The target is a DUF3515 domain-containing protein from Nocardioides.

Target sequence: MLALLLPAVLTGCSALPGGSDDLPDLTEEEAASCARLVDALPDPLAGEDLTGRDDRTASWGAIELTCGVEEPEAYDEFAACIQVRRVGWFVPDSELEDLTGDATATALTTTPYVALHVPGELRGAGVDLMLAQLARPMKAELEAGEPCR

Starting minibinder sequence: QTKKEKYLEKKFKLLESYLKNGATIKIIDDDDDDDDDDDPVFVEVYKNGKPIWPFYFYRKDFRNFMKNYKKKQ

Predicted starting complex, target first:
């Protein structure tokens, strides 16, 4: 006999789910438009070289674009709308007021929605210029939604 | 006041602050987008010989801002 056992160790596994960004599922049409958008993105963007892309995202160093994001939790009916070449972007007021910190602009006038993340050290490269350069491929490849009012 | 007007006001407040603190500007025409009739311009702000902030404006809005800023001088 036989009952030799190691006691179970209380040590929890620390294998947490990865810190991946969970993006919403896209329809086939939305995924196709994201892929076309990413293929048409400018290089450079406001002087920053394109350093990576896949069928839904692009990076210019630490500047990151993601096609197909949800409406930001900070969005409300009183939020400022940044319109540049007829594409409207939401940026939280605190990120607009702190011109040296990170900012994420989310285009809410297209389908899918697009997010552009600009780290604080690159805000002086020109967020407005970045948005202006993105407007043409976004209007060409994505469906137009409601404009900014 | 529309949401677009609020952002424009924030940009002009920032530009005014730079100018009052000795920055200079350079105006760069943006003629490359033929599906936008509003005649956009970039306004580069320089401080200590370095560019620090390019603004995007429609020319009408920027011209109106500069007219009003010069009256305050």
């Amino acid at each position: 006999m036989l009952a030799l056992l190691l006691p179970a160790v209380l040590t929890g596994c620390s294998a947490l789910p990865g810190g991946s960004d969970d993006l919403p599922d896209l329809t086939e049409e939305e995924a196709a438009s994201c892929a076309r958008l990413v293929d048409a993105l400018p290089d450079p963007l406001a002087g920053e070289d394109l350093t990576g892309r896949d069928d839904r995202t692009a990076s210019w160093g630490a500047i990151e674009l993601t096609c197909g994001v949800e409406e930001p939790e900070a969005y409300d009916e009183f939020a400022a709308c940044i319109q540049v070449r007829r594409v409207g972007w939401f940026v939280p007021d605190s990120e607009l007021e702190d011109l040296t910190g990170d900012a994420t602009a989310t285009a809410l006038t297209t389908t899918p929605y697009v997010a552009l993340h600009v780290p604080g050290e690159l805000r002086g490269a020109g967020v407005d210029l970045m948005l202006a350069q993105l407007a043409r491929p976004m209007k060409a490849e994505l469906e137009a939604g409601e404009p900014c009012r | 006041q529309t949401k677009k007007e609020k952002y424009l006001e924030k940009k002009f407040k920032l530009l005014e602050s730079y100018l009052k603190n000795g920055a200079t500007i350079k105006i760069i025409d943006d003629d490359d987008d033929d599906d936008d009739d509003d005649d956009p311009v970039f306004v580069e702000v320089y401080k200590n010989g370095k560019p620090i902030w390019p603004f995007y404006f429609y020319r009408k809005d920027f011209r109106n801002f500069m007219k009003n800023y010069k009256k305050k001088q």

Every structure and binding outcome described here is a computational prediction, not a measurement.

The binder's K3, in its first helix, rests against the target's A79, A80 and C81 and hydrogen-bonds to the backbone of E77. Is predicted binding preserved in the K3E variant? No, it is reduced, and the starting design remains the parent sequence. The variant cannot be placed reliably, but a carboxylate plausibly suits this spot poorly: it cannot donate that hydrogen bond, and the target loop is already acidic.

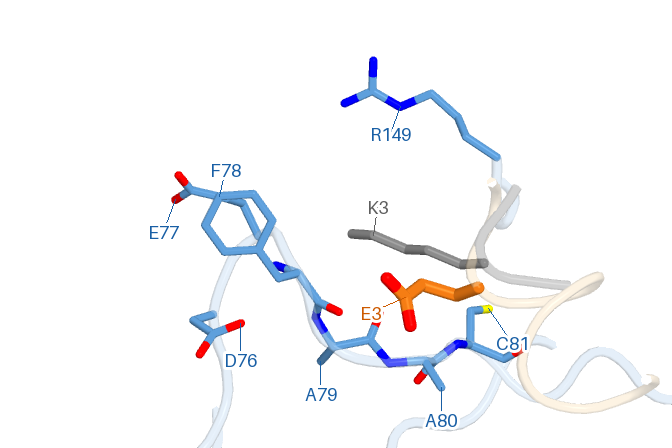
K3E laid onto the parent's pose near target E77, A79, A80 and C81, with the old side chain gray, the new one orange and target residues blue. In every panel, a dashed line is a polar contact in that particular model; the text counts only contacts that most of the models share.

On the same helix, Y7 touches the target's I82 and L96 and hydrogen-bonds to D128. Relative to the parent sequence, is Y7M predicted to be a tighter or a looser binder? Looser, so Y7 stays. The new pose is uncertain, though methionine probably falls short because it offers neither a flat ring nor a hydroxyl.

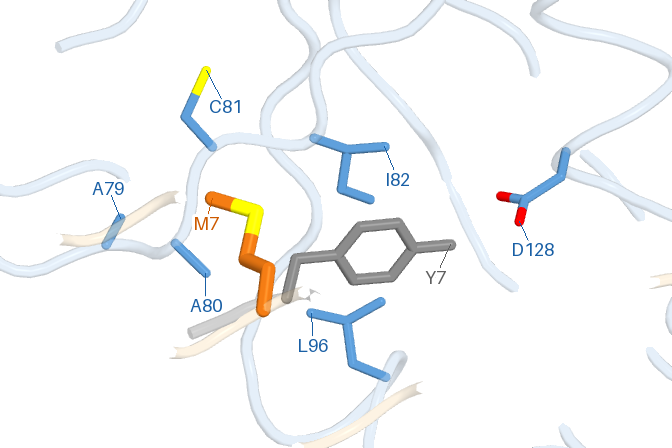
Y7M laid onto the parent's pose, near target I82, L96 and D128.

The binder's loop residue D33 forms salt bridges with target R85 and K139. Its Y56, in the third strand, lies against target V84, R85, D128 and A132. Do D33E and Y56H together improve predicted binding? No, it gets worse, and both are dropped. No dependable pose emerges, and the effect of the longer acid cannot be separated from that of the smaller ring.

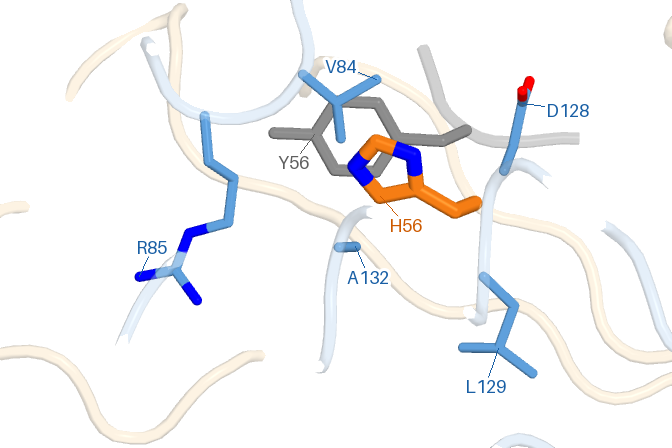
Y56H with target V84, R85, D128 and A132.

P40, in the binder's second strand, has no consistent contact with the target. Is predicted binding preserved in the P40Q variant? Yes, essentially preserved, and the parent sequence stands. The glutamine only grazes target Q83 and R85, which suggests a peripheral position, and the contacts that shift elsewhere bring no net benefit.

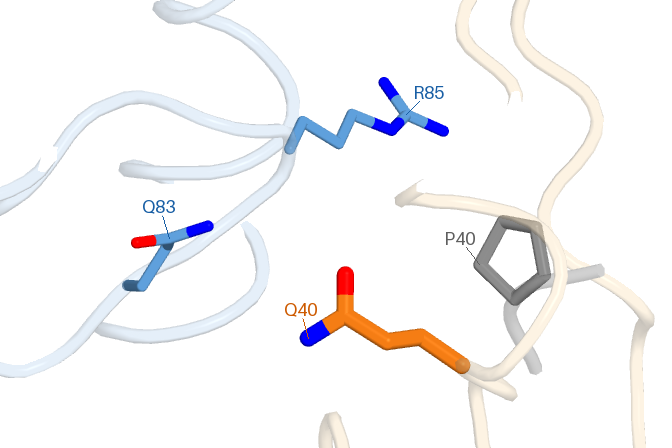
P40Q with target Q83 and R85.

Back on the binder's first helix, K10 makes a salt bridge with target D93. Is K10Y expected to bind more tightly or more loosely than the parent sequence? More tightly, and it becomes the new parent. The tyrosine settles against target L96 and E97. Covering the leucine with a ring may be worth more than an ion pair that competes with water.

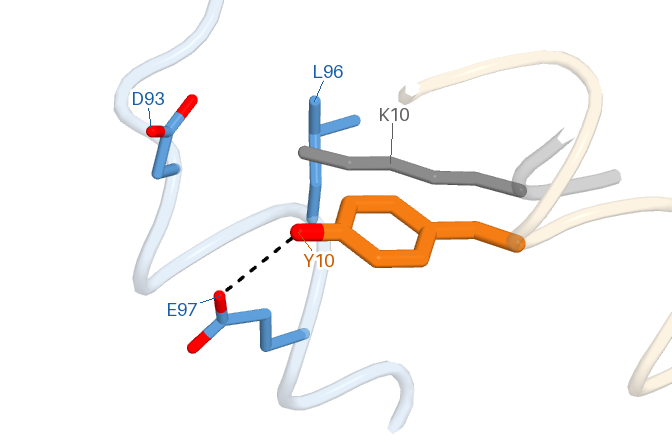
K10Y with target D93, L96 and E97.

In this parent, the binder's K3 runs along target residues E77 to C81, while its helix neighbor K6 touches target A80 and pairs with D93. Do K3H and K6F make the modelled binding better? No, it is worse, and both lysines stay. The pose is unreliable and neither mutation is isolated, but losing the remaining salt bridge to target D93 is one possible cause.

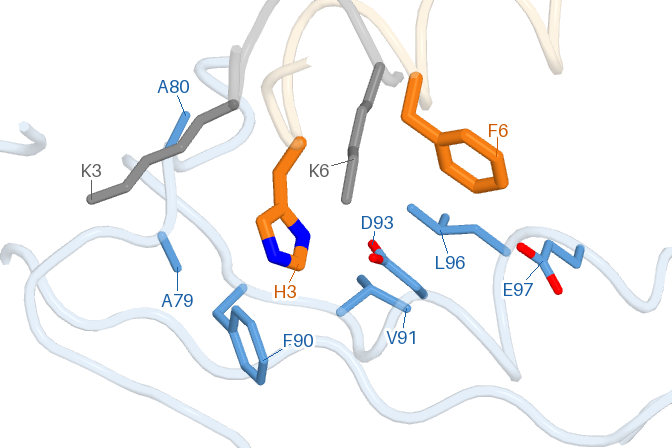
K3H and K6F with target A79, A80, D93 and L96.

The binder's Y56 now sits on target V84, R85 and D128, hydrogen-bonding to the backbone of R85 and, through its own backbone, to D128. Is predicted binding preserved in the Y56Q variant? No, it is greatly reduced, and the parent is unchanged. There is no trustworthy pose to inspect. Glutamine can still form hydrogen bonds, so polarity alone appears insufficient here.

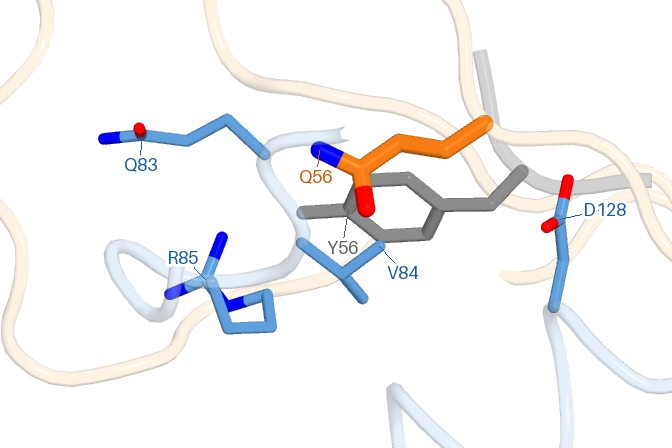
Y56Q with target V84, R85 and D128.

Y56V puts a small, nonpolar side chain in place of the same ring beside target V84. Is this variant a tighter or a looser binder in the predictions? Far looser, so Y56 stays. Its placement is also uncertain. Valine generally suits strands, but it probably cannot span the surface that tyrosine covers.

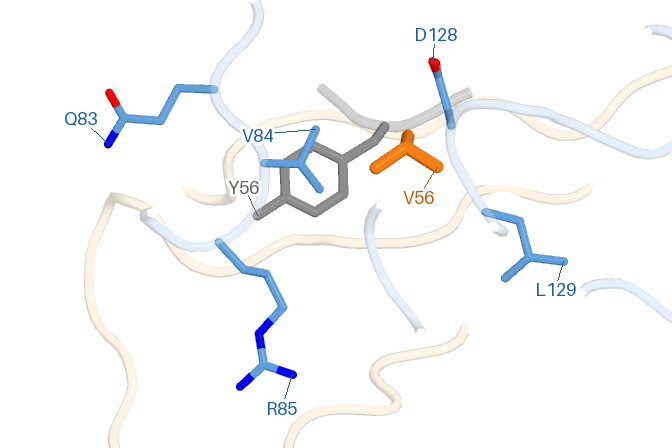
Y56V with target V84, R85, D128 and L129.

Earlier in that binder strand, W53 leans on target G124. Does W53Q improve computed binding? Yes, it goes up, and the mutation joins K10Y in the parent sequence. The glutamine touches target A125 instead. A smaller, flexible, polar side chain may fit this stretch more easily, although the contacts alone do not explain the gain.

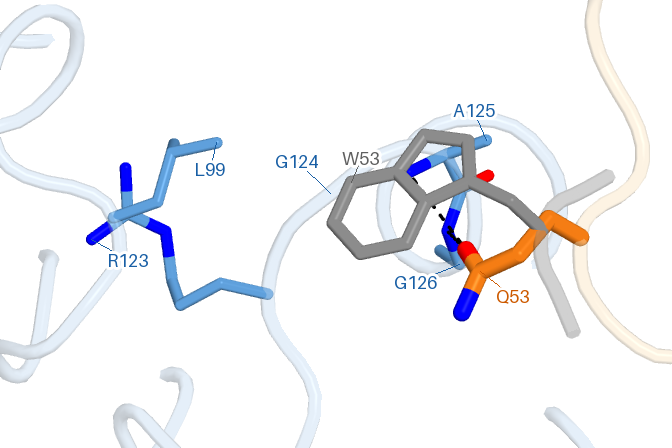
W53Q with target R123, G124 and A125.

The binder's K3 now contacts target A79 and A80, and its P54, in the third strand, contacts target L129. Is predicted binding preserved with K3R and P54Y together? Yes, it is about the same, and neither is adopted. The arginine hydrogen-bonds to the backbones of target E77 and A79, and the tyrosine still meets L129. Meanwhile, binder D35 loses its salt bridge with target R86, so gains and losses may cancel.

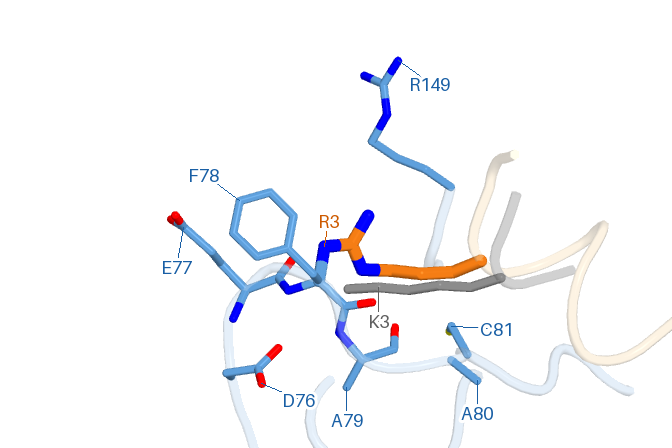
K3R with target E77, A79, A80 and C81.

D30, in the binder's acidic loop, forms a salt bridge with target R85. Relative to the parent sequence, is D30E modelled as tighter or looser? Looser, so D30 is retained. Glutamate keeps the bridge, but its neighbors rearrange: binder D32 and F42 leave target R85, binder D35 takes over target K139 from D33, and binder D34 gains target R136. The extra length may unsettle the loop, though these exchanges give no clear explanation.

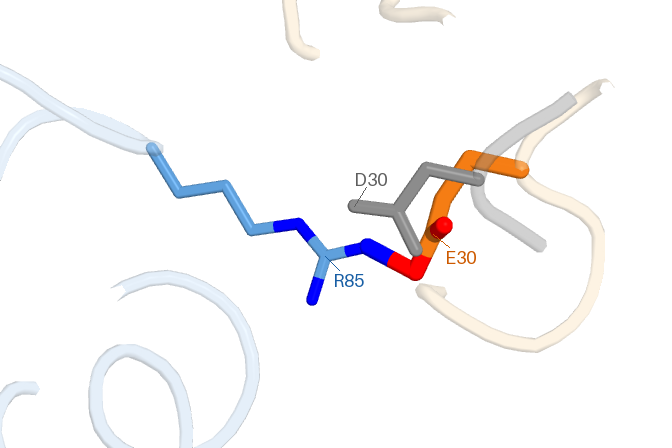
D30E beside target R85, with the old binder laid onto the new pose.

L14, on the binder's first helix, touches target L99. Does L14F make the predicted binding better? Yes, by a large margin, and it is carried forward with K10Y and W53Q. The phenylalanine spreads over target L96, E97, D98 and L99, while binder K3 gains a backbone-to-backbone hydrogen bond with target C81. The broader ring seems to cover this patch more fully and may help seat the whole helix.

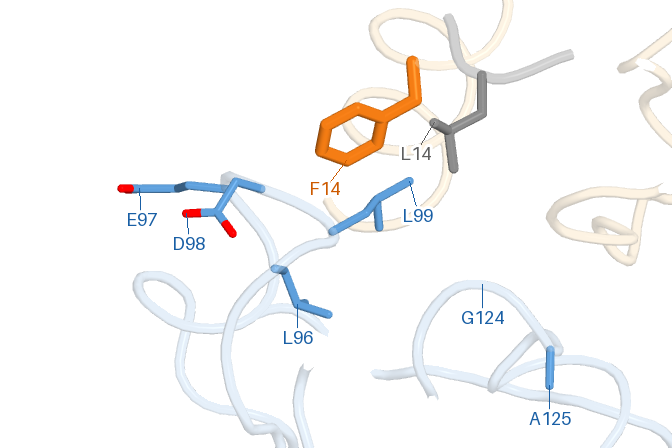
L14F with target L96, E97, D98 and L99.

In the binder's acidic loop, D35 now only brushes target R86. Is binding expected to be preserved in the D35N variant? Yes, essentially preserved, and the parent sequence stays as it is. Asparagine makes the same glancing contact, so this particular charge probably contributes little.

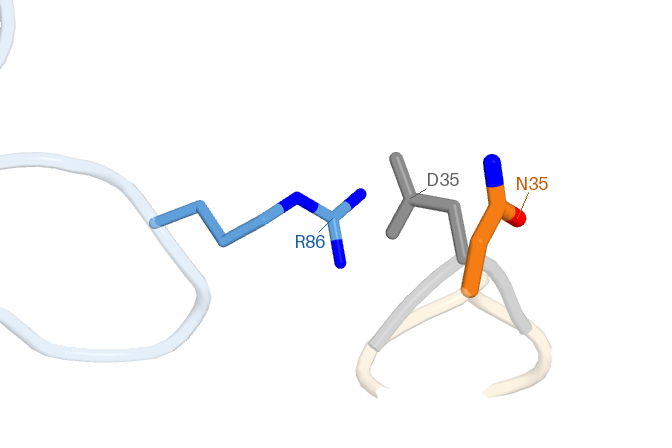
D35N with target R86.

The binder's Y56 still lies across target V84, R85 and D128. Is the Y56D variant predicted to be tighter or looser than the parent sequence? Much looser, and it is discarded. No convincing pose is found. Like glutamine and valine, aspartate lacks the large ring, which is the likely shared problem, and its charge may also repel target D128.

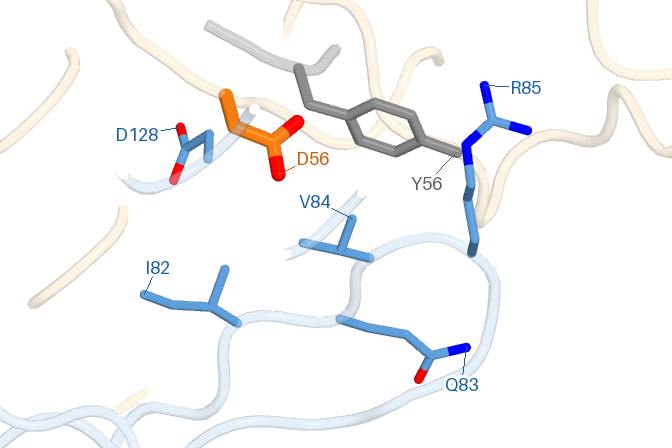
Y56D with target V84, R85 and D128.

On the binder's first helix, K6 pairs with target D93, touches A80 and hydrogen-bonds to the backbone of F78. Does K6Y improve modelled binding? No, it is far worse, so K6 stays. The tyrosine merely skims target E97, and binder K3 loses contact with target A80 and C81. Lysine appears to tie two parts of the target together in a way an uncharged ring cannot, which also fits the variant containing K6F. The same substitution helped at binder position 10, where the ring found a surface to cover.

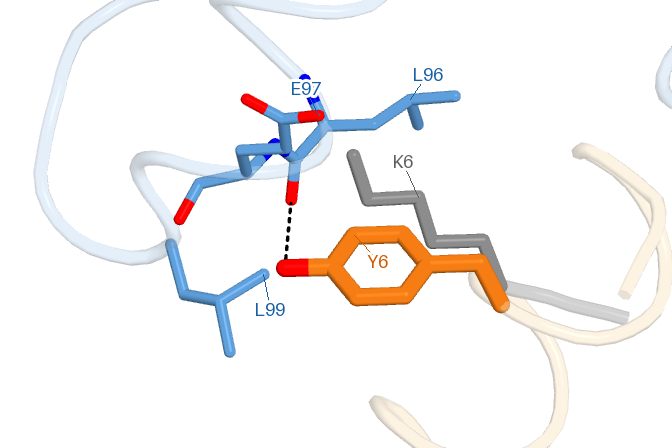
K6Y near target L96, E97 and L99, with the old binder laid onto the new pose.

The binder's K3 lines target residues E77 to C81, hydrogen-bonding to Y75 and to the backbones of E77 and C81. Its P54 rests on target L129. Is predicted binding preserved with K3Q and P54V together? Preserved and improved, and both are kept. The glutamine retains those hydrogen bonds and adds others to the backbone of target R149, while the valine stays on L129. Elsewhere, binder T2 reaches target R149, and binder F55 replaces Y18 against target L99. Engaging the target's terminal residue may explain the gain, but neither mutation can be credited alone.

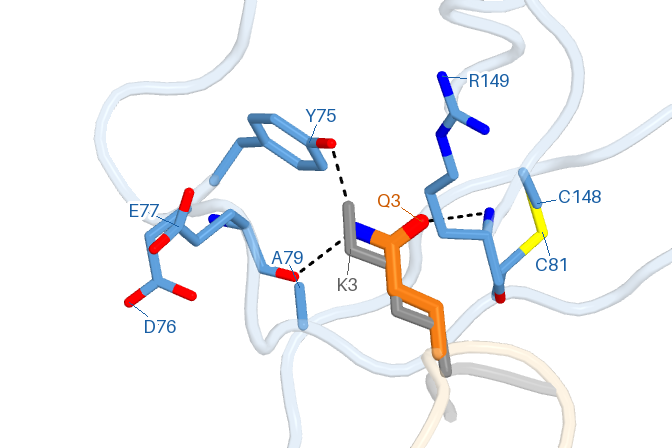
K3Q with target Y75, E77, C81 and R149.

The best design overall carries K3Q, K10Y, L14F, W53Q and P54V. It is predicted to bind far better than the starting design, and its interface is modelled with confidence.

Final sequence: QTQKEKYLEYKFKFLESYLKNGATIKIIDDDDDDDDDDDPVFVEVYKNGKPIQVFYFYRKDFRNFMKNYKKKQ

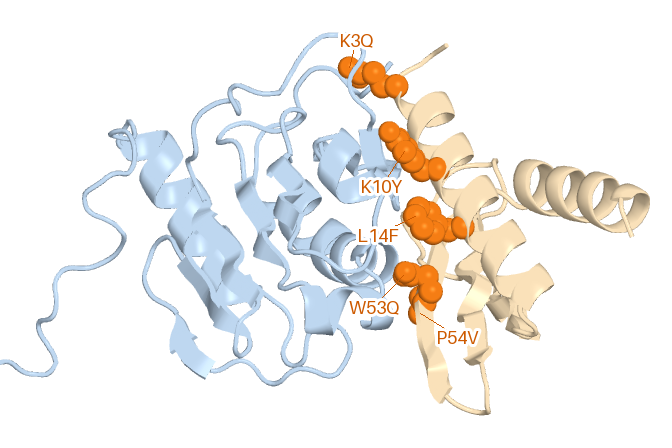
The whole final complex, with the target pale blue, the binder pale orange and side chains that differ from the start as orange spheres.

Against this target, the predictions favor an interface carried by the binder's first helix and third strand. The helix does best with aromatic residues at positions 7, 10 and 14, facing the target's I82, L96 and L99, with binder Y7 also hydrogen-bonding to target D128. Binder position 6 favors lysine, which reaches target D93, and position 3 suits a long, flexible hydrogen-bond donor that can meet the target's backbone.

On the binder's strand, the predictions strongly favor tyrosine at 56, against target V84, R85 and D128. They prefer glutamine to tryptophan at 53, while 54 appears to accept several side chains that contact target L129. The binder's acidic loop complements target R85, R86 and K139, with aspartate preferred to glutamate at binder position 30, whereas positions 35 and 40 seem to matter little. The changes to avoid in the binder are an acid at 3, an aromatic ring at 6, and the loss of tyrosine at 7 or, above all, at 56.